# Nanobody substitutions against a carboxymuconolactone decarboxylase-like protein

The target is a carboxymuconolactone decarboxylase-like domain-containing protein from Limosilactobacillus fermentum, possibly just one domain of it.

Target sequence: MRDRSFLTVTALITKGAFEQLPYHMQTAKANGITKEEIAEMITQLAFYVGWPNAWSAFNIAKEVWGD

The binder is a nanobody (VHH) of 121 residues.

Starting sequence: QVQLQESGGGLVQAGGSLRLSCAASGRTSGILLVGWFRQAPGKEREFVAAISWKGSDTNYADSVKGRFTISRDNAKNTVYLQMNSLKPEDTAVYYCAAEYLAAGEGFGSYWGQGTQVTVSS

Backbone model:
């Protein structure tokens, strides 16, 4: 479900678990989370978990959602 | 797309101050946040500070807290880094960076060309 995907991705970003993050972002995308939604979430997280984690997450999201 | 242009770097004595500027141009409405990174010779690029493009949220690396202040001037589409109490360890090329998302363009990360800051002892 979408809610579980948001929670899982948030936890992984917060922990800095970037080896696992691409897989769970792919699941989030499959559950209907849009690139706009994930970008907004990561932007908000940057100011609580720090830009280094948010930057890494954003680059992974860029690959997962593509463009 | 977005272009970022840094300015304000230079040579300064330890204990001095500099203010860096990062001017954004182009389709700036898609910018989500802007920040500063730095890279000293032989080291990895490291995070310095970030600010939301819309709003007042900020974040700082521990090594600069209390000495550096990030701010934004909306009218000029410009982000500033006020660097006080500078130390030789702050010597680096400072890069402005932006995370970006806009309808029709998708995700983007944009970097300026860098501005050299040298702090002499």
């Amino acid at each position: 479900m979408r809610d579980r995907s948001f929670l899982t991705v948030t936890a992984l970003i917060t922990k800095g678990a970037f080896e696992q993050l691409p897989y769970h972002m792919q699941t989030a995308k499959a559950n209907g989370i849009t690139k706009e939604e994930i970008a907004e979430m990561i932007t908000q997280l940057a100011f609580y978990v720090g830009w280094p984690n948010a930057w890494s997450a954003f680059n992974i999201a860029k690959e997962v959602w593509g463009d | 797309q977005v272009q970022l242009q840094e300015s304000g770097g230079g040579l300064v004595q330890a204990g001095g101050s500099l203010r860096l500027s990062c001017a954004a141009s182009g389709r700036t409405s898609g910018i989500l946040l802007v920040g500063w990174f730095r890279q000293a010779p032989g080291k990895e690029r490291e995070f310095v500070a970030a600010i939301s493009w819309k709003g007042s949220d900020t974040n700082y690396a521990d090594s600069v807290k209390g000495r550096f202040t990030i701010s934004r001037d909306n009218a000029k589409n410009t982000v500033y880094l006020q660097m006080n109490s500078l130390k030789p360890e702050d010597t680096a090329v400072y890069y402005c960076a932006a995370e970006y998302l806009a309808a029709g363009e998708g995700f983007g990360s944009y970097w300026g060309q860098g501005t050299q800051v040298t702090v002499s002892s």

The site is almost entirely helical and runs from target Lys35 to Trp65, mixing aromatic, polar and charged residues. Numbering is sequential along each chain, not an antibody scheme. Every structure and outcome here comes from computation, not from an assay. Each design modifies the current lead and is compared with it, beginning with the starting nanobody, which cannot be placed reliably on the target.

## 1. Ser52→Thr/Leu101→Gly

Predicted affinity decreases with Ser52→Thr in CDR2 and Leu101→Gly in CDR3. The pair adds a methyl group to one loop and strips a hydrophobic side chain from the other. The binding pose is uncertain both before and after, so contacts cannot explain the drop. Neither substitution is kept.

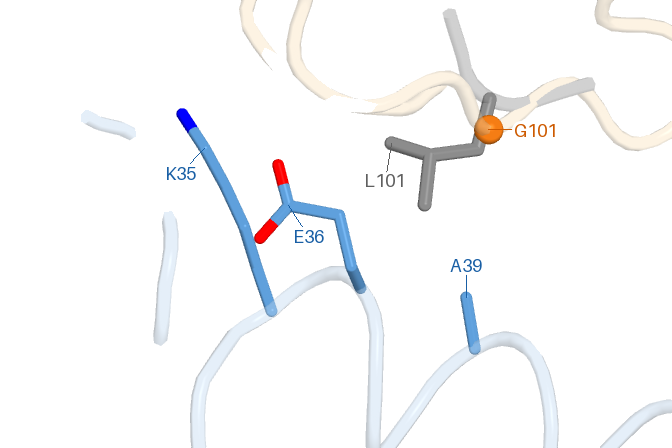
Leu101→Gly is shown with target Lys35, Glu36 and Ala39, with the old side chain gray, the new one orange and target residues blue. Dashes in these pictures mark polar contacts in a single prediction; the discussion ignores those that don't recur across predictions.

## 2. Ala102→Gly/Gly108→Tyr

Ala102→Gly/Gly108→Tyr, both in CDR3, leaves computed binding about the same. Gly102 makes no lasting contact, and Tyr108 only grazes target Lys62, so the added ring seems to find little surface to bury. The starting nanobody remains the current lead.

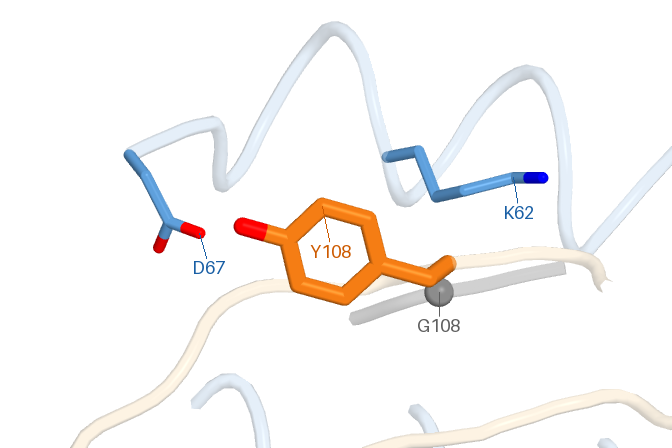
Gly108→Tyr is shown with target Lys62 and Asp67.

## 3. Glu99→Met/Ser109→Pro

The CDR3 pair Glu99→Met/Ser109→Pro is predicted to boost binding. Where there was no reliable pose, Met99 now nestles among target Trp51, Ala54, Trp55 and Phe58, while Pro109 rests against target Trp55 and Lys62. Burying a carboxylate is costly, so flexible, nonpolar methionine plausibly suits this aromatic patch better than glutamate. The two contributions cannot be separated here, and both substitutions enter the current lead.

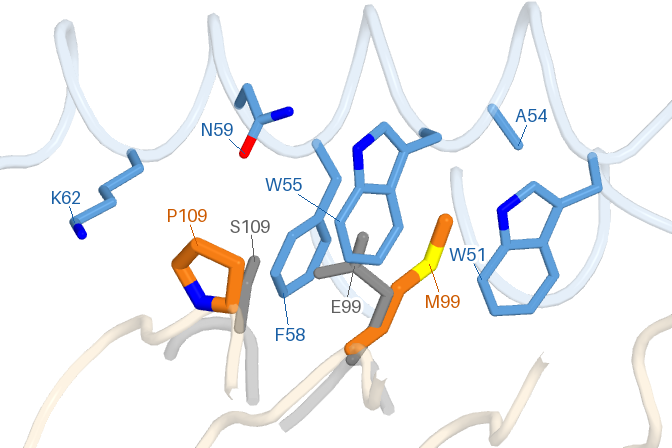
Glu99→Met/Ser109→Pro is shown with target Trp51, Ala54, Trp55, Phe58, Asn59 and Lys62.

## 4. Leu101→Pro

Computed binding goes down with Leu101→Pro in CDR3. Leu101 lies against target Lys35 and Glu36, whose side chains offer hydrocarbon stems despite their charged tips. With proline the pose becomes uncertain, perhaps because it has less reach or constrains the loop. Leucine stays.

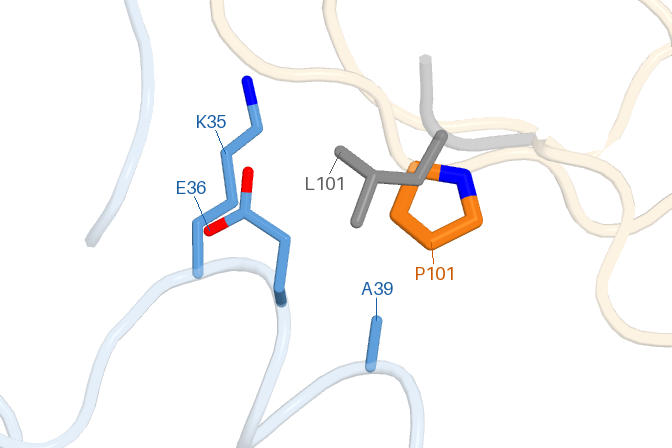
Leu101→Pro is shown with target Lys35, Glu36 and Ala39.

## 5. Leu101→Gly

On its own, Leu101→Gly is computed to be unfavorable. Glycine holds no stable contact in place of leucine's with target Lys35 and Glu36. Binder Leu32 picks up target Ala39 and Thr43, but binder Asn59 loses its hydrogen bond to the target Trp51 backbone. Since rigid proline and flexible glycine both fare worse, the missing leucine side chain is the likeliest common cause. The current lead is unchanged.

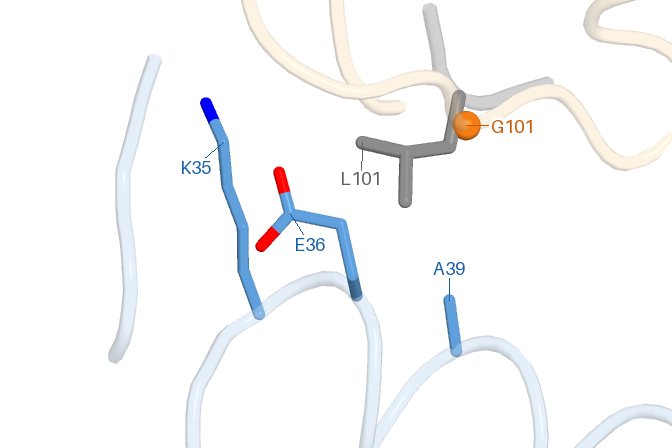
Leu101→Gly is shown with target Lys35, Glu36 and Ala39.

## 6. Tyr100→Phe/Phe107→Ser

Tyr100→Phe/Phe107→Ser in CDR3 is predicted to diminish binding. In the current lead, Tyr100 merely brushes target Phe58, whereas Phe107 spreads across target Lys35, Ala39, Phe58, Ala61, Lys62 and Trp65. The new design has no dependable pose. Trading that broad hydrophobic contact for a small polar residue is a plausible cause, though it is not isolated. Both substitutions are dropped.

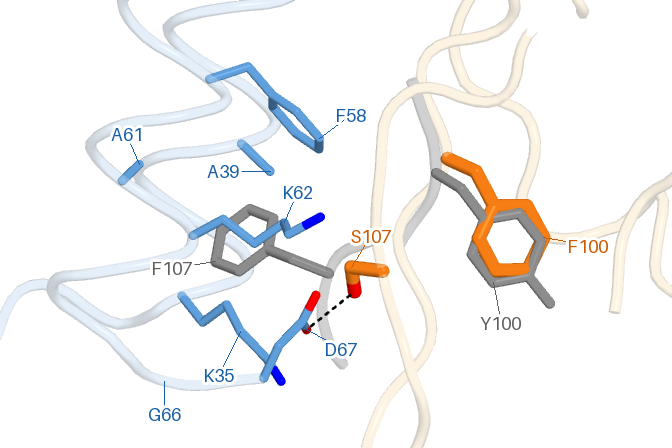
Tyr100→Phe/Phe107→Ser is shown with target Lys35, Ala39, Phe58, Ala61, Lys62, Gly66 and Asp67.

## 7. Val34→Pro/Tyr100→Leu

With Val34→Pro in CDR1 and Tyr100→Leu in CDR3, predicted affinity decreases. Val34 only skims target Trp51, as Tyr100 does target Phe58, yet the pose turns uncertain. Such marginal contacts explain little. Proline may disturb the strand leaving CDR1, or tyrosine may help shape CDR3. The current lead stands.

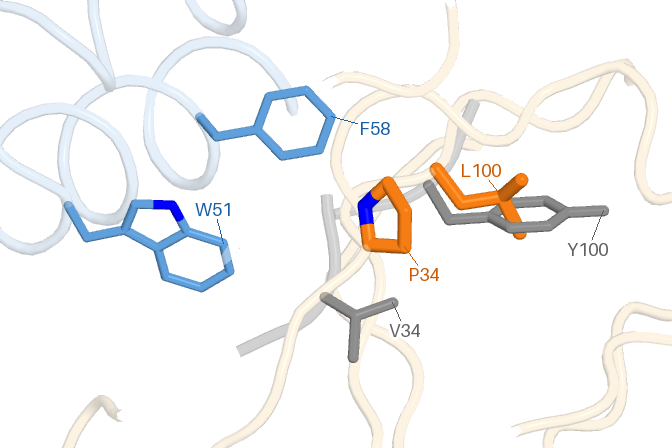
Val34→Pro/Tyr100→Leu is shown with target Trp51 and Phe58.

## 8. Phe107→Leu

Computed binding goes up with Phe107→Leu in CDR3. Leucine keeps target Phe58, Ala61 and Lys62 while giving up Lys35, Ala39 and Trp65. Elsewhere, binder Phe37 reaches target Trp55, binder Pro109 reaches target Phe58, and the backbone of binder Glu105 hydrogen-bonds to target Lys35. A smaller side chain that is still hydrophobic may let its neighbors settle closer. This becomes the current lead.

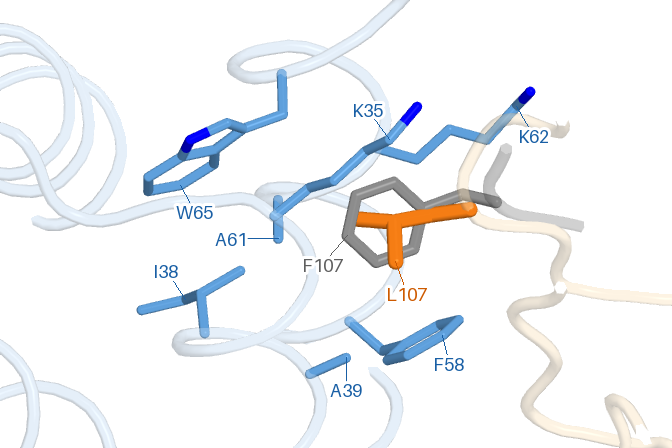
Phe107→Leu is shown with target Lys35, Ile38, Ala39, Phe58, Ala61, Lys62 and Trp65.

## 9. Leu33→Ile/Leu107→Gln

Predicted affinity decreases sharply with Leu33→Ile in CDR1 and Leu107→Gln in CDR3. Ile33 meets the same target residues as leucine: Thr43, Phe47 and Trp51. Gln107, however, retains only target Lys62. Binder Pro109 also leaves target Phe58 and Lys62, and the binder Glu105 hydrogen bond disappears. A polar amide probably suits the nonpolar target Phe58 and Ala61 poorly, although the substitutions are tested together. Neither carries forward.

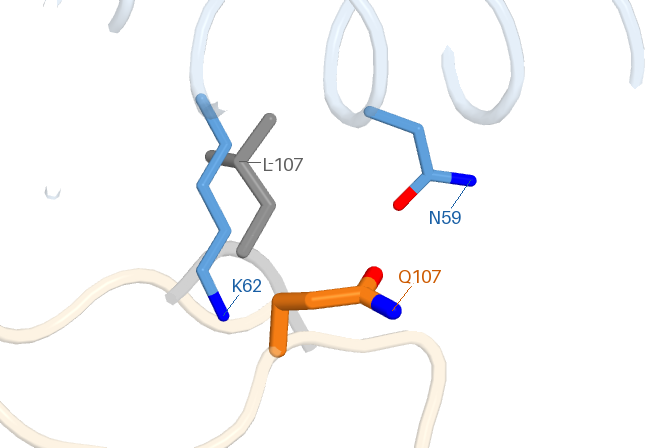
Leu107→Gln is shown with target Asn59 and Lys62, with the old binder laid onto the new pose.

## 10. Ala97→Trp

Ala97→Trp, at the base of CDR3, is computed to be strongly unfavorable. Alanine touches target Trp55, and tryptophan adds target Trp51. Yet binder Leu32 loses target Phe58, binder Phe47 loses target Pro52, and binder Asn59 loses its hydrogen bond to the target Trp51 backbone. The bulky ring seems to wedge the surfaces apart, so alanine stays.

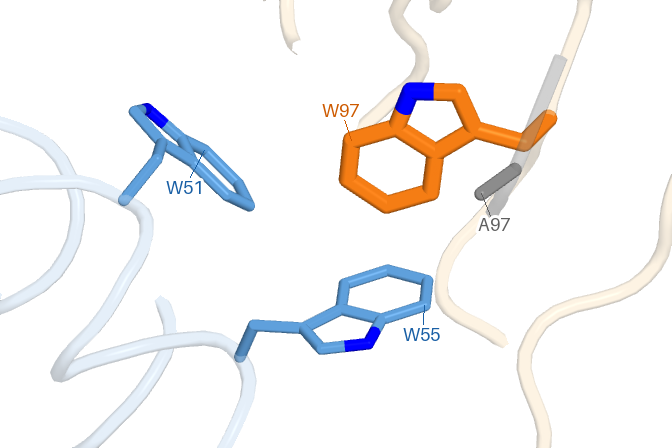
Ala97→Trp is shown with target Trp51 and Trp55.

## 11. Ser52→Arg/Pro109→Ser

Predicted affinity increases with Ser52→Arg in CDR2 and Pro109→Ser in CDR3. Ser52 touches only target Phe47, while the longer arginine also meets target Thr43, forms a salt bridge with Glu40 and hydrogen-bonds to Gln44. The restored Ser109 keeps target Trp55, gives up Phe58, and replaces proline's packing against target Asn59 and Lys62 with hydrogen bonds.

These polar gains apparently outweigh the lost contact between binder Phe37 and target Trp55 and the lost hydrogen bonds from binder Asn59 and Glu105. Either substitution could be responsible, and both join the current lead.

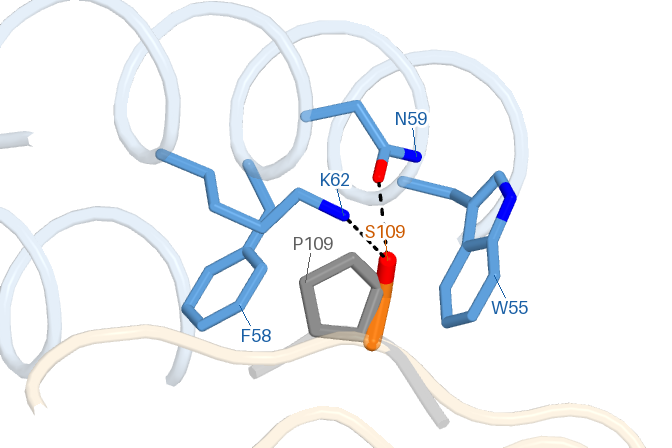
Pro109→Ser is shown with target Trp55, Phe58, Asn59 and Lys62.

## 12. Ser109→Glu

Computed binding goes down steeply with Ser109→Glu in CDR3. Glutamate keeps the contact with target Trp55 and the hydrogen bond to target Asn59, but loses the bond to target Lys62 and forms no salt bridge in exchange. That loss alone hardly explains the drop, since proline managed without the bond. A longer, charged side chain may be costly beside the tryptophan. Serine stays.

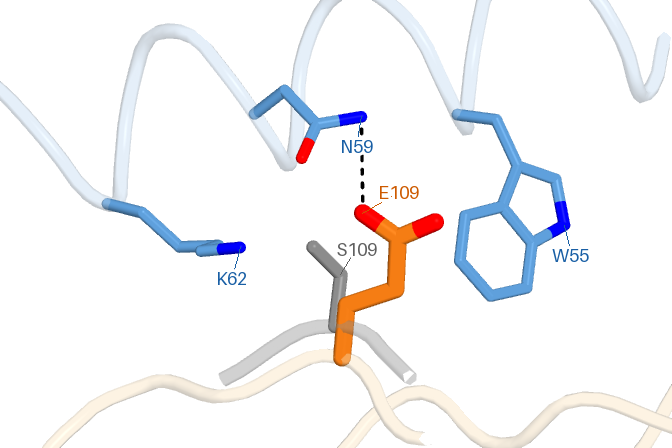
Ser109→Glu is shown with target Trp55, Asn59 and Lys62.

## 13. Leu33→Ile

Leu33→Ile alone, in CDR1, is computed to be favorable. Both isomers contact target Thr43, Phe47 and Trp51. Binder Phe37 regains target Trp55 and binder Asn59 regains its bond to the target Trp51 backbone, while binder Met99 loses target Ala54. Isoleucine's branching near the backbone may subtly reseat the nanobody. The result also points to Gln107 as the liability in design 9, although the background differs. Ile33 joins the current lead.

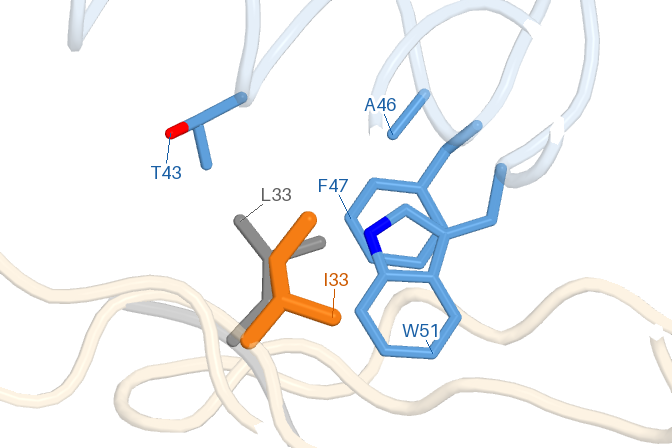
Leu33→Ile is shown with target Thr43, Ala46, Phe47 and Trp51.

## 14. Met99→Gly

Met99→Gly in CDR3 is predicted to diminish binding greatly. Methionine fits against target Trp51, Trp55 and Phe58, whereas glycine only grazes the last two, and binder Ile33 slips off target Thr43. Removing the side chain probably leaves a cavity among the rings, supporting a role for Met99 in design 3. Methionine is retained.

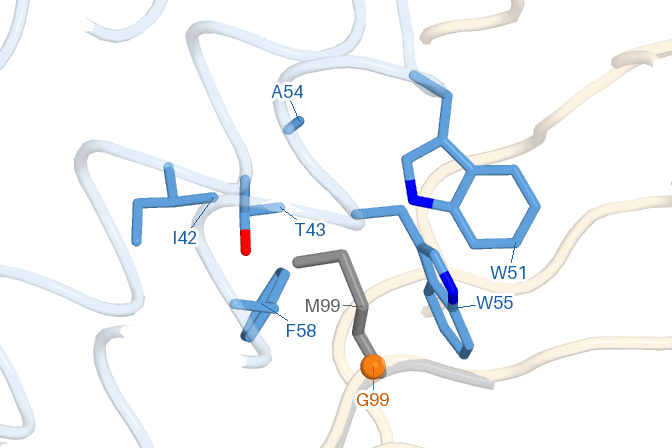
Met99→Gly is shown with target Ile42, Thr43, Trp51, Ala54, Trp55 and Phe58.

## 15. Arg52→Tyr/Ala97→Phe

Arg52→Tyr in CDR2 with Ala97→Phe in CDR3 is computed to be highly unfavorable. Tyr52 contacts target Thr43 and Phe47 and hydrogen-bonds to the Thr43 backbone, but arginine's links to target Glu40 and Gln44 are gone. Phe97 adds target Trp51, as tryptophan did, and binder Phe47 again loses target Pro52. Binder Phe37 leaves target Trp51, and binder Asn59 exchanges its backbone bond there for other contacts with that residue. Lost charge pairing and crowding could both contribute. Neither substitution is kept.

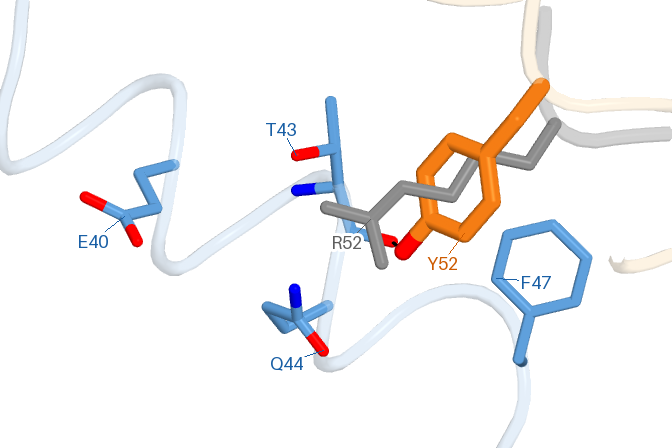
Arg52→Tyr is shown with target Glu40, Thr43, Gln44 and Phe47.

## 16. Ala50→Arg

With Ala50→Arg in CDR2, predicted affinity decreases markedly. Alanine touches only target Trp51, while arginine adds target Ala46 and Phe47 and hydrogen-bonds to the Ala46 backbone. Binder Met99 gains target Ile42, but binder Phe37 loses target Trp55 and binder Asn59 loses its bond to the target Trp51 backbone. Unlike Arg52, this arginine finds no acidic partner, so it probably buries a charge and crowds its neighbors. Alanine remains.

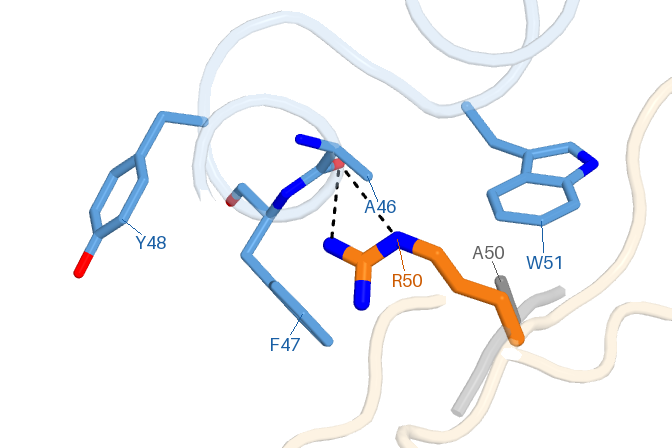
Ala50→Arg is shown with target Ala46, Phe47, Tyr48 and Trp51.

## 17. Val34→Ile/Asn59→Lys

Computed binding is essentially unchanged by Val34→Ile in CDR1 and Asn59→Lys in CDR2. Ile34, like valine, only brushes target Trp51. Lys59 keeps target Phe47 but lacks asparagine's hydrogen bond to the target Trp51 backbone, and binder Phe37 loses target Trp55. Those two contacts therefore seem dispensable here and are unlikely to explain the earlier large drops by themselves. The current lead is retained.

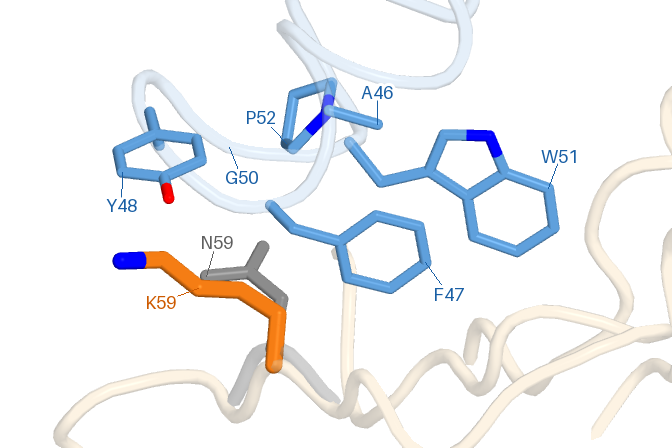
Asn59→Lys is shown with target Ala46, Phe47, Tyr48, Gly50, Trp51 and Pro52.

## What the target wants from a binder

Design 13 is the best overall, with a confidently modelled interface and far stronger predicted binding than the start. It carries Leu33→Ile/Ser52→Arg/Glu99→Met/Phe107→Leu, with position 109 back at its original serine.

Final sequence: QVQLQESGGGLVQAGGSLRLSCAASGRTSGILIVGWFRQAPGKEREFVAAIRWKGSDTNYADSVKGRFTISRDNAKNTVYLQMNSLKPEDTAVYYCAAMYLAAGEGLGSYWGQGTQVTVSS

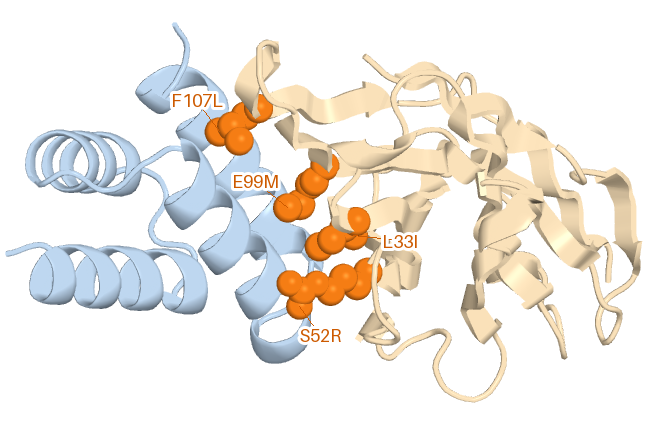
The whole final complex is shown with the target pale blue, the binder pale orange and side chains that differ from the start as orange spheres.

The predictions favor well-fitted hydrophobic side chains over target Phe47, Trp51, Trp55 and Phe58. On the binder, that means isoleucine at 33, methionine at 99 and leucine at 107, supported by Leu32 and framework Phe37, Phe47 and Trp111. Binder Leu101 extends the packing to target Lys35 and Glu36.

Polar groups are favored where they find partners: binder Arg52 with target Glu40 and Gln44, and the small Ser109 with target Asn59 and Lys62. Binder positions 50 and 97, facing the target's tryptophans, appear best left as alanine.

The predictions argue against bulk at those two alanines, charge at 50 or 109, polar residues at 107, and stripping the side chain from 99 or 101. Extra contacts at one position seem to help only when the surrounding interface still fits.